Edits to a minibinder against a hydrogenase maturation protease

A protein surface that combines an exposed strand, a helix and a loop poses a mixed chemical problem. A binder must replace the water around polar groups with hydrogen bonds of its own while fitting against the nonpolar atoms between them. Here that surface belonged to a HyaD/HybD family hydrogenase maturation endopeptidase from Campylobacterales, and the binder was a 64-residue miniprotein. Every structure and effect below was computed rather than measured.

Target sequence: MNILILGIGNILFQDEGMGAHFVHYLDEKYEFNSEKNSVSIVDGGTLAQRLIPLIVKFDKLIVVDCIDALNSKPGDVYFFDFDNMPNSIDWQGSAHEVEMLQTLNMIQMNGDLPQTQVLGIIPKRVADDTTFELSEEIINATPTMEHTIINYLKQLNIDVKVINNDITITQIAQVSYKREIKNDPKI

Starting binder: MRYVPVPVNLDGHKLHKIIPVLNDSEDPSELEVDPEELEEFVKKQYPEVYEEYTIEELIKLIKQ

Co-folded model of the target and the binder:
């Protein structure tokens, strides 16, 4: 089973960058090993449609992105099957996040979408400042996002080893713009 | 089909799962749910939800 963890977001706009920051955090902190399975990590940035040829090569997709949900609070974490996406959840934000939903729907309509899990985080609405800084709510949600995805990978028989226990999401957020993913599938 | 966000506790971490419930009714209070079918489905497909909620509690969440 070939698994893709895809981070989506714009790191210039505070919490909207969390999907990208988080996959850099996982890539820095963990090593993933399996004899029969593989884990690839991609920082997809904001241009999801360019990732269609990559996505269709995997058996399972995990998308990490900001979402909005009715009656939610900043820092709330969602983990769900894309096929179960309700009308009460929206991929809000900039036009690039609408593009991600449209991209997934297009692949699904063609019958080529792998089984897809969404790891969603509710952002705090932060105004027009361009910064890598994350809100406290997003920082505090990181352990939940981390535990959720690591637990899921272990259920898929992925061997998960901590290789850097000194890294924080805050530290990664300052360097994600220039960091290269070690687990990039380079296909 | 209705897709319902359900808060769950995963090893001390609170997050939301989304469960599918078969029904096209627009009025949640008119939703007819077979408790035995729901229980079997949730036990098999969403064990973390089954562990945290009684079926009566889950039906109340679905009808919100």
């Amino acid at each position: 089973m070939n698994i893709l963890i895809l981070g989506i977001g714009n790191i210039l706009f505070q919490d909207e960058g969390m999907g990208a920051h988080f996959v850099h955090y996982l890539d820095e902190k963990y090593e993933f090993n399996s004899e029969k399975n593989s884990v690839s990590i991609v920082d997809g940035g904001t241009l999801a449609q360019r990732l269609i040829p990559l996505i269709v090569k995997f058996d399972k997709l995990i998308v990490v992105d900001c979402i909005d949900a009715l009656n939610s609070k900043p820092g709330d974490v969602y983990f769900f099957d894309f096929d179960n996406m309700p009308n009460s959840i929206d991929w809000q934000g900039s036009a690039h996040e609408v593009e991600m939903l449209q991209t997934l729907n297009m692949i699904q309509m063609n019958g080529d979408l792998p089984q897809t899990q969404v790891l969603g985080i509710i952002p705090k609405r932060v105004a027009d400042d361009t910064t890598f800084e994350l809100s406290e709510e997003i920082i505090n949600a990181t352990p939940t996002m981390e535990h959720t995805i690591i637990n899921y990978l272990k259920q898929l028989n992925i061997d998960v080893k901590v290789i850097n226990n000194d890294i924080t999401i805050t530290q990664i957020a300052q360097v994600s713009y220039k960091r290269e993913i070690k687990n990039d599938p380079k296909i | 089909m209705r897709y319902v966000p359900v808060p769950v506790n995963l090893d001390g971490h609170k997050l939301h799962k989304i469960i599918p419930v078969l029904n096209d009714s627009e009025d949640p209070s008119e939703l007819e749910v077979d408790p035995e079918e729901l229980e079997e489905f949730v036990k098999k497909q969403y064990p973390e939800v089954y562990e945290e909620y009684t079926i009566e509690e889950l039906i109340k969440l679905i009808k919100q």

In the starting model, the binder's second strand paired with the backbone of target V77 and F79. Each design was made from the working design, the best so far, and compared with it. Edits were discarded unless described as kept.

The first design combined P5L and L15N. Binder P5, in the first strand, grazed target Y78 and S88, while L15, in the second, rested against target V77 and T148. The variant was predicted to bind far less favorably than the starting design. No reliable pose emerged. Burying a polar amide in place of leucine may have been costly, although P5L could share the blame.

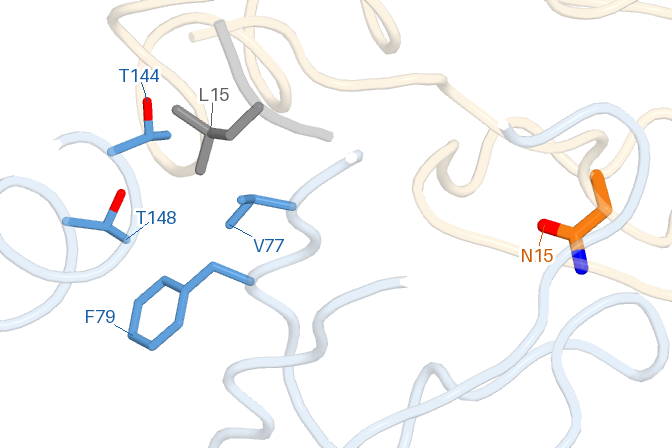
L15N laid onto the earlier pose near target V77, F79, T144 and T148, with the old side chain gray, the new one orange and target residues blue. Throughout, dashed lines are the polar contacts of just the one model drawn; a bond that most other predictions lack is treated as absent in the text.

H13K and L15A both altered the second strand, where binder H13 touched target P143, T144 and H147 and hydrogen-bonded to T144, and binder L15 met target V77 and T148. The prediction placed the pair below the working design. The binder docked differently, with K13 against target N84, M85 and P86 and A15 against target F80. The original side chains probably helped locate it on the target helix.

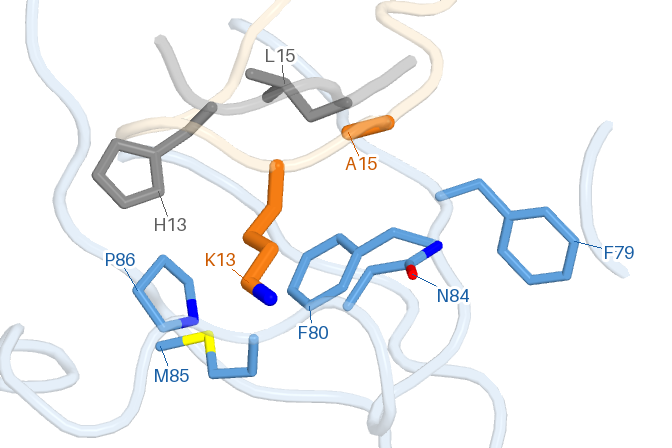
H13K and L15A near target F80, N84, M85 and P86, with the old binder laid onto the new pose.

L10P and I18V changed one residue in each strand. Binder L10 lay against target H147 and N151, and I18 against target F80, N84 and P86. The modelled complex was likely much looser than with the working design. V18 retained all its partners, whereas P10 only brushed target H147. Proline lacks a backbone NH and fits strands poorly, making it the likelier cause.

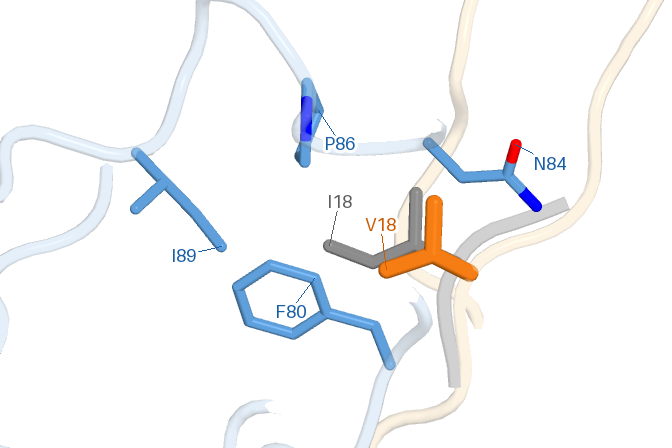
I18V beside target F80, N84, P86 and I89.

P5S and P20I replaced two binder prolines with only glancing contacts, P5 to target Y78 and S88 and P20 to target N84. Predicted binding deteriorated sharply, and the binder could not be placed with confidence. Such light contacts do not explain the loss, but the rigid prolines may have helped shape the strands.

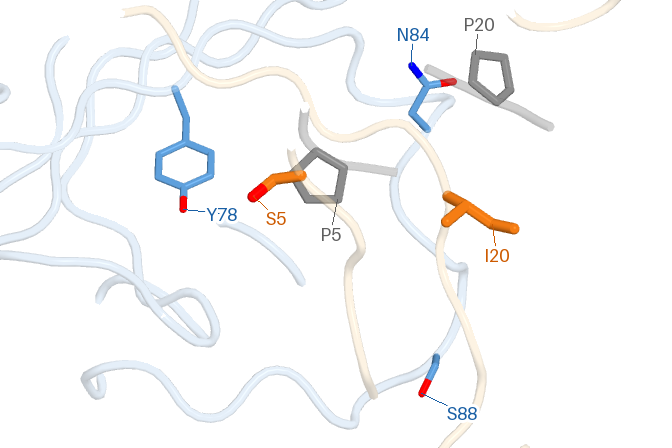
P5S and P20I near target Y78, N84 and S88.

D11N and P20T came next. Binder D11, in the loop between the strands, touched and hydrogen-bonded to target H147, while P20 skimmed target N84. This binder was computed to bind much less favorably than the working design, with no dependable pose. Neutralizing the aspartate could have weakened its bond to histidine, or losing the proline could have loosened the strand.

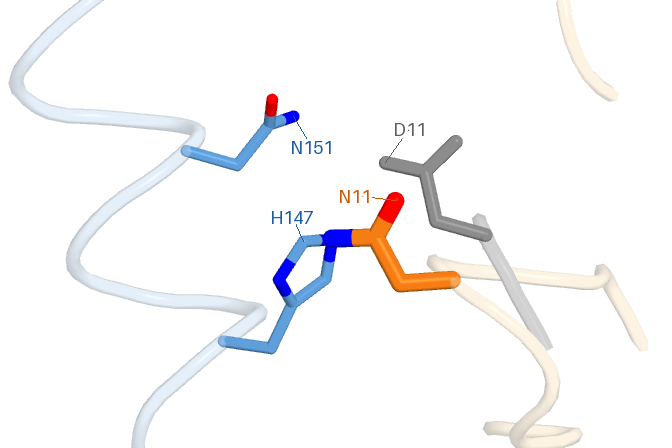
D11N laid onto the earlier pose beside target H147 and N151.

Y3F removed a hydroxyl from a first-strand ring that lay against target N84 and P86, and E52Q neutralized a residue in the binder's second helix with no lasting target contact. The variant was predicted to bind more favorably than the working design. F3 retained both partners and added target M85. A less polar ring plausibly suited this loop, although an indirect effect of E52Q could not be excluded. Both edits were kept in the new working design.

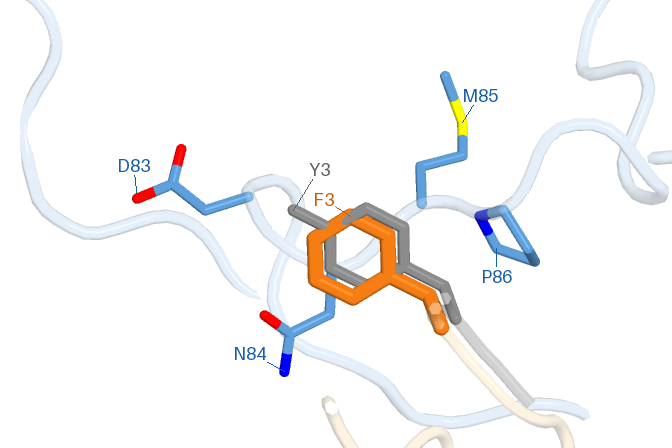
Y3F beside target D83, N84, M85 and P86.

H13D and H16R put charges on the second strand. Binder H13 sat on the target helix. Binder H16 touched target D76 and Y78, paired its backbone with target V77 and F79, and made a further hydrogen bond to the V77 backbone. The calculation ranked this variant far below the working design and gave no trustworthy pose. Stripping water from the new charged groups may have cost too much.

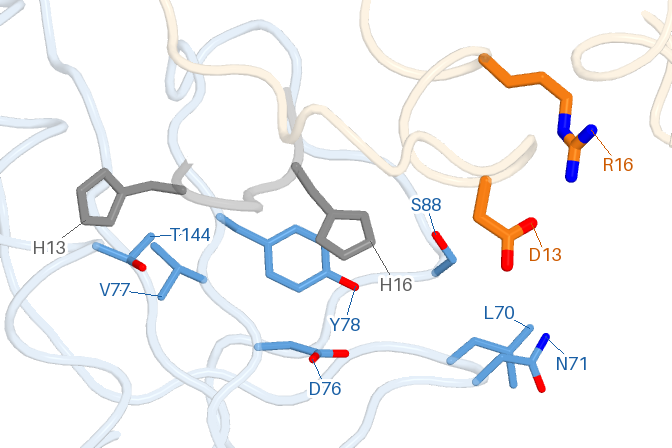
H16R and H13D laid onto the earlier pose near target D76, V77, Y78 and T144.

P5Y and E48Y introduced tyrosines where binder P5 had grazed target Y78, P86 and S88 and binder E48, in the second helix, had no steady partner. The complex was predicted to be much looser than with the working design. Y5 met target Y78 and I89 and hydrogen-bonded to target S88, and Y48 bonded to target N151. However, the pose shifted and binder L15 lost target T148, suggesting that the new contacts came at the expense of the overall fit.

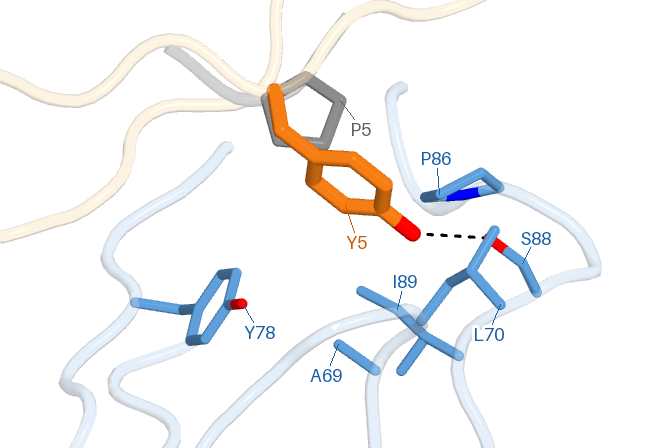
P5Y among target Y78, P86, S88 and I89.

L10V and H13R altered two binder residues on the target helix, L10 at target H147 and N151 and H13 at target P143, T144 and H147. Computed binding fell steeply. In a different pose, both new residues touched target P86, and R13 hydrogen-bonded to the backbone of target D83. As with lysine, a long cation at position 13 accompanied a move off the helix, perhaps because it could not mimic the compact ring.

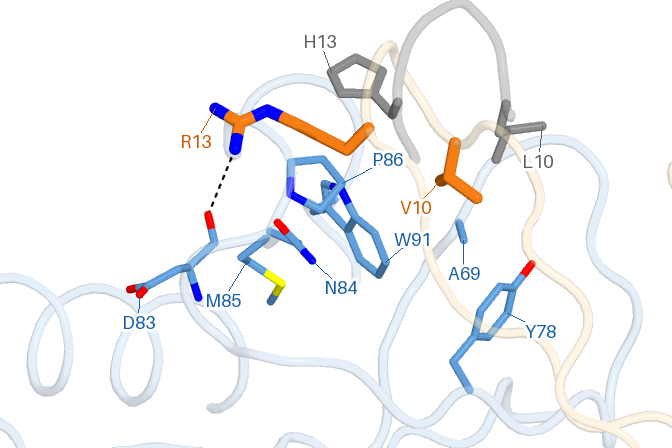
H13R and L10V near target D83, N84 and P86, with the old binder laid onto the new pose.

F3T and H16F replaced the binder's ring on target N84, M85 and P86 and its histidine on target D76 and Y78. This binder was computed to bind far less favorably than the working design. No convincing pose was found. Threonine may have been too small to cover the target loop, though this design alone could not separate the edits.

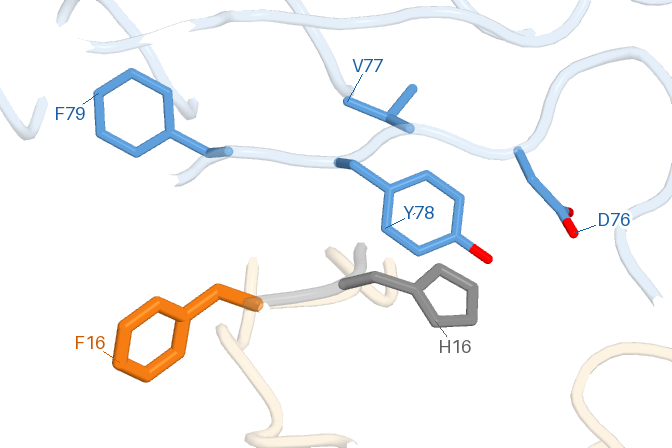
H16F beside target D76, V77, Y78 and F79.

H16W and P20D enlarged the binder residue paired with the target strand and put a charge where proline had skimmed target N84. From the simulated complex, the variant was expected to bind much less favorably than the working design, and its placement was uncertain. The indole may have crowded the strand pairing, but each earlier replacement of P20 had also accompanied a large loss.

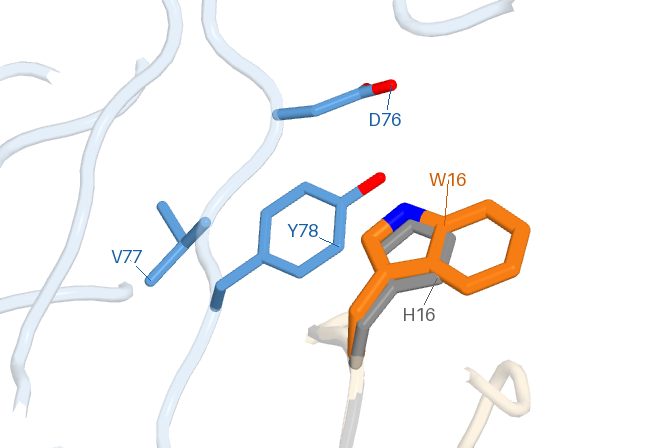
H16W beside target D76, V77 and Y78.

F3Y and H16F revisited the binder's ring on the target loop and its histidine on the target strand. The prediction put this design about level with the working design, which stayed unchanged. Y3 touched target N84 and P86 but not M85. F16 preserved the backbone pairing and the contacts with target D76 and Y78, losing the extra hydrogen bond. Only position 3 distinguished this design from the one with F3T and H16F, so that earlier loss pointed to threonine.

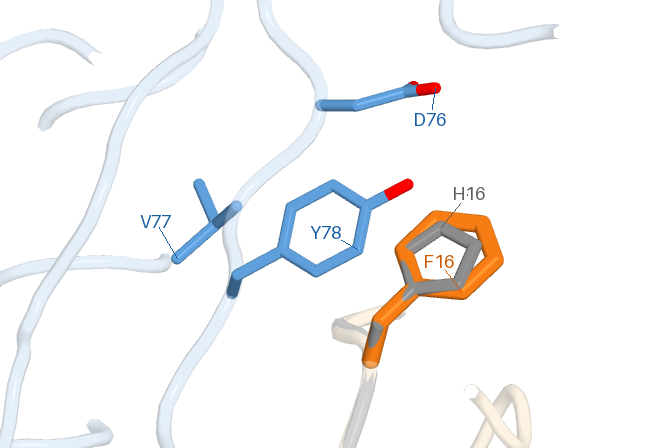
H16F near target D76, V77 and Y78.

H16N and Y46T shortened the binder's strand-pairing histidine and a loop tyrosine that hydrogen-bonded to target N84. The modelled complex was likely far looser than with the working design, and no pose was credible. Asparagine may have covered target Y78 poorly, and threonine probably lacked tyrosine's reach.

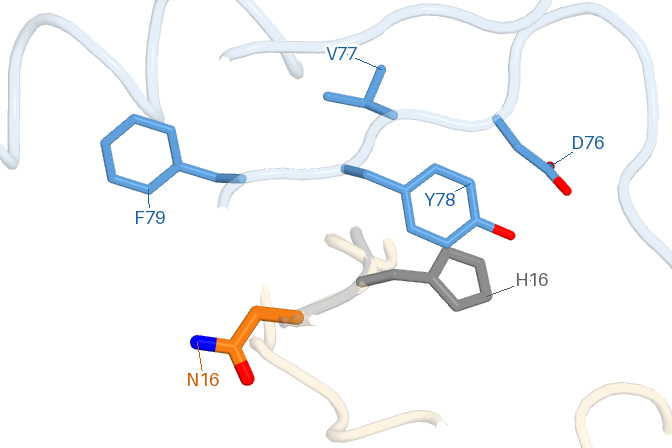
H16N beside target D76, V77, Y78 and F79.

L15F and I18L reshaped two nonpolar binder residues, L15 against target V77 and T148 and I18 against target F80, N84 and P86. Expected binding worsened greatly, leaving no reliable pose. Hydrophobicity alone was apparently insufficient, and the phenyl ring may have been too bulky between the target's strand and helix.

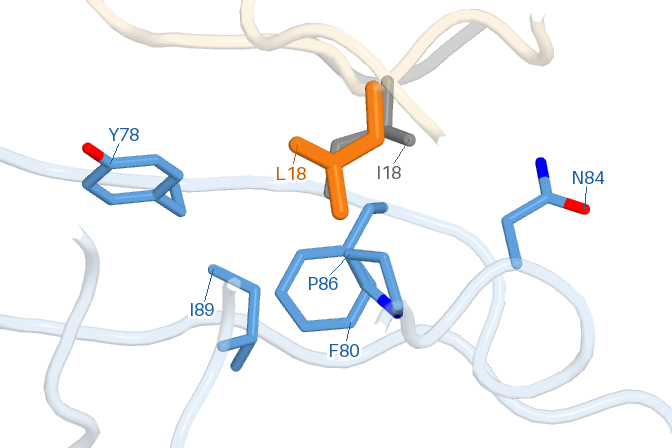
I18L among target Y78, F80, N84, P86 and I89.

K14R and L15E changed neighbors in the second strand, where binder K14 just reached target T144 and L15 met target V77 and T148. Computationally, this binder fared far worse than the working design and found no clear placement. Because K14R conserved charge at a marginal contact, the carboxylate facing target V77 was the stronger suspect.

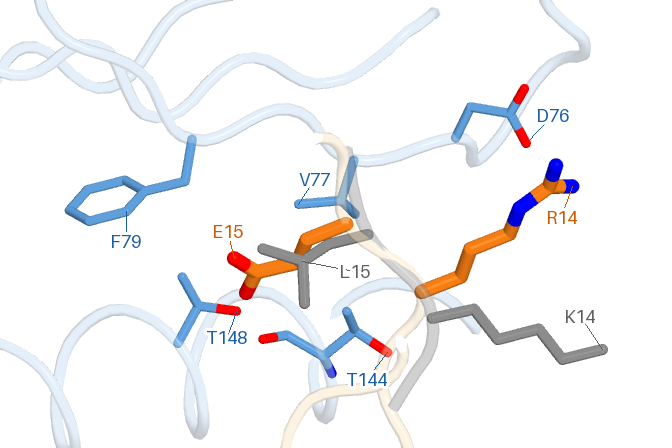
L15E and K14R laid onto the earlier pose near target V77, F79, T144 and T148.

F3L and L10F swapped side chains within the first strand, where binder F3 covered target N84, M85 and P86 and L10 met target H147 and N151. The variant was predicted to bind far less favorably than the working design. F10 retained its partners, but L3 lost target M85, the pose shifted, and binder Y46 lost its bond to target N84. Redistributing bulk may have disturbed how the binder sat.

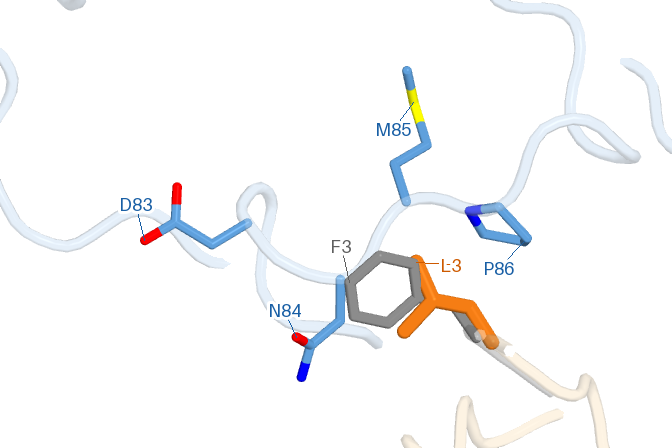
F3L beside target D83, N84, M85 and P86.

H16M and I18A replaced the binder's histidine on target D76 and Y78 and its isoleucine on target F80, N84 and P86. The calculation ranked the pair above the working design. M16 preserved the backbone pairing and touched target V77 and Y78, while A18 touched only target N84 and P86. Binder Y46 lost its bond to target N84, but P5 settled against target Y78 and P86, and L15 gained target F79. The smaller alanine may have let the strands sit closer, though neither edit was tested alone. Both were kept.

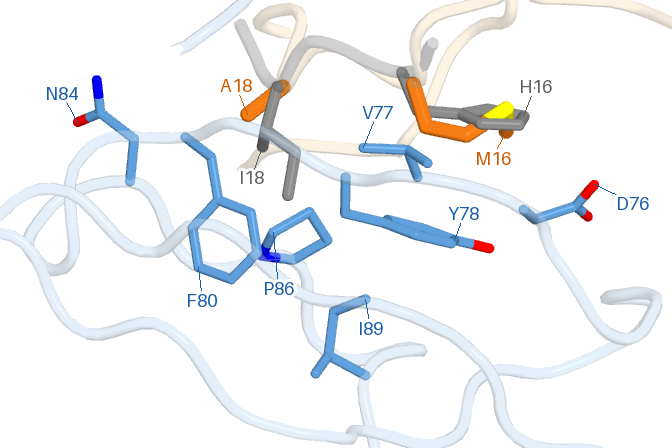
H16M and I18A near target V77, Y78, F80, N84 and P86.

M16H and K17I restored histidine where binder M16 touched target V77 and Y78, and replaced a lysine that grazed target F79. The complex was predicted to be tighter than with the working design. H16 regained target D76 and the extra bond to the target V77 backbone, while I17 still only grazed target F79. Binder F41 now met target N84, and Y46 touched target F79 and bonded to its backbone, although binder D11 lost hold of target H147. The recovered hydrogen bond and isoleucine's preference for strands may both have helped. Both edits were kept.

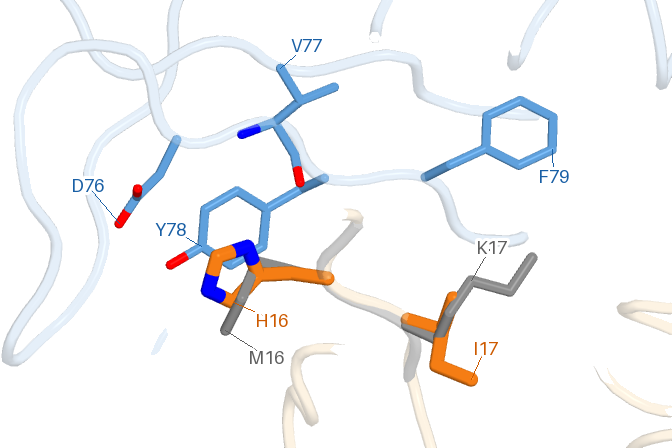
M16H and K17I beside target D76, V77, Y78 and F79.

This design, carrying Y3F, K17I, I18A and E52Q, was the best overall. Its interface was modelled confidently, and its predicted binding was far better than that of the starting design.

Final binder: MRFVPVPVNLDGHKLHIAIPVLNDSEDPSELEVDPEELEEFVKKQYPEVYEQYTIEELIKLIKQ

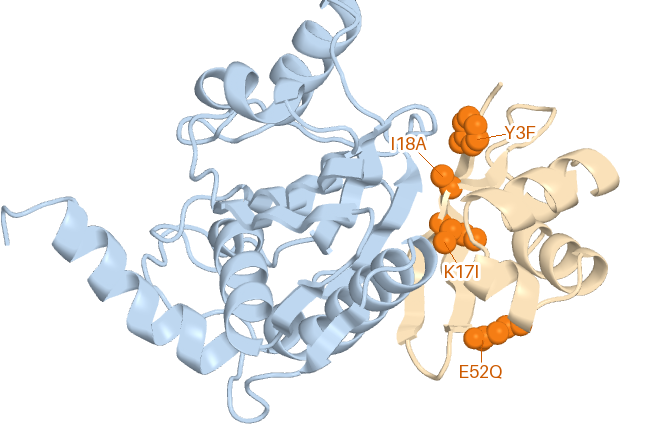
The whole final complex, with the target pale blue, the binder pale orange and side chains that differ from the start as orange spheres.

For this target, the predictions favored a binder strand paired with target V77 and F79 through position 16. Histidine there added a hydrogen bond, although phenylalanine and methionine were tolerated in some combinations. They also favored leucine at 15 against target V77, F79 and T148, and histidine at 13 against target P143, T144 and H147. Facing the target loop around P86, the preferred combination was an aromatic ring at 3, proline at 5 and a small alanine at 18, beside isoleucine at 17. Binder F41 and Y46 extended the final interface, along with P47 on target Q155 and E48 hydrogen-bonded to target H147 and N151.

Because edits came in pairs, most warnings remain tentative. The predictions disfavored threonine at binder position 3, and designs with a charged residue at 13, a change of size or polarity at 15, arginine, tryptophan or asparagine at 16, or a replacement for P5, L10 or P20. They gave no reward for new contacts that pulled binder H13 or L15 off the target helix.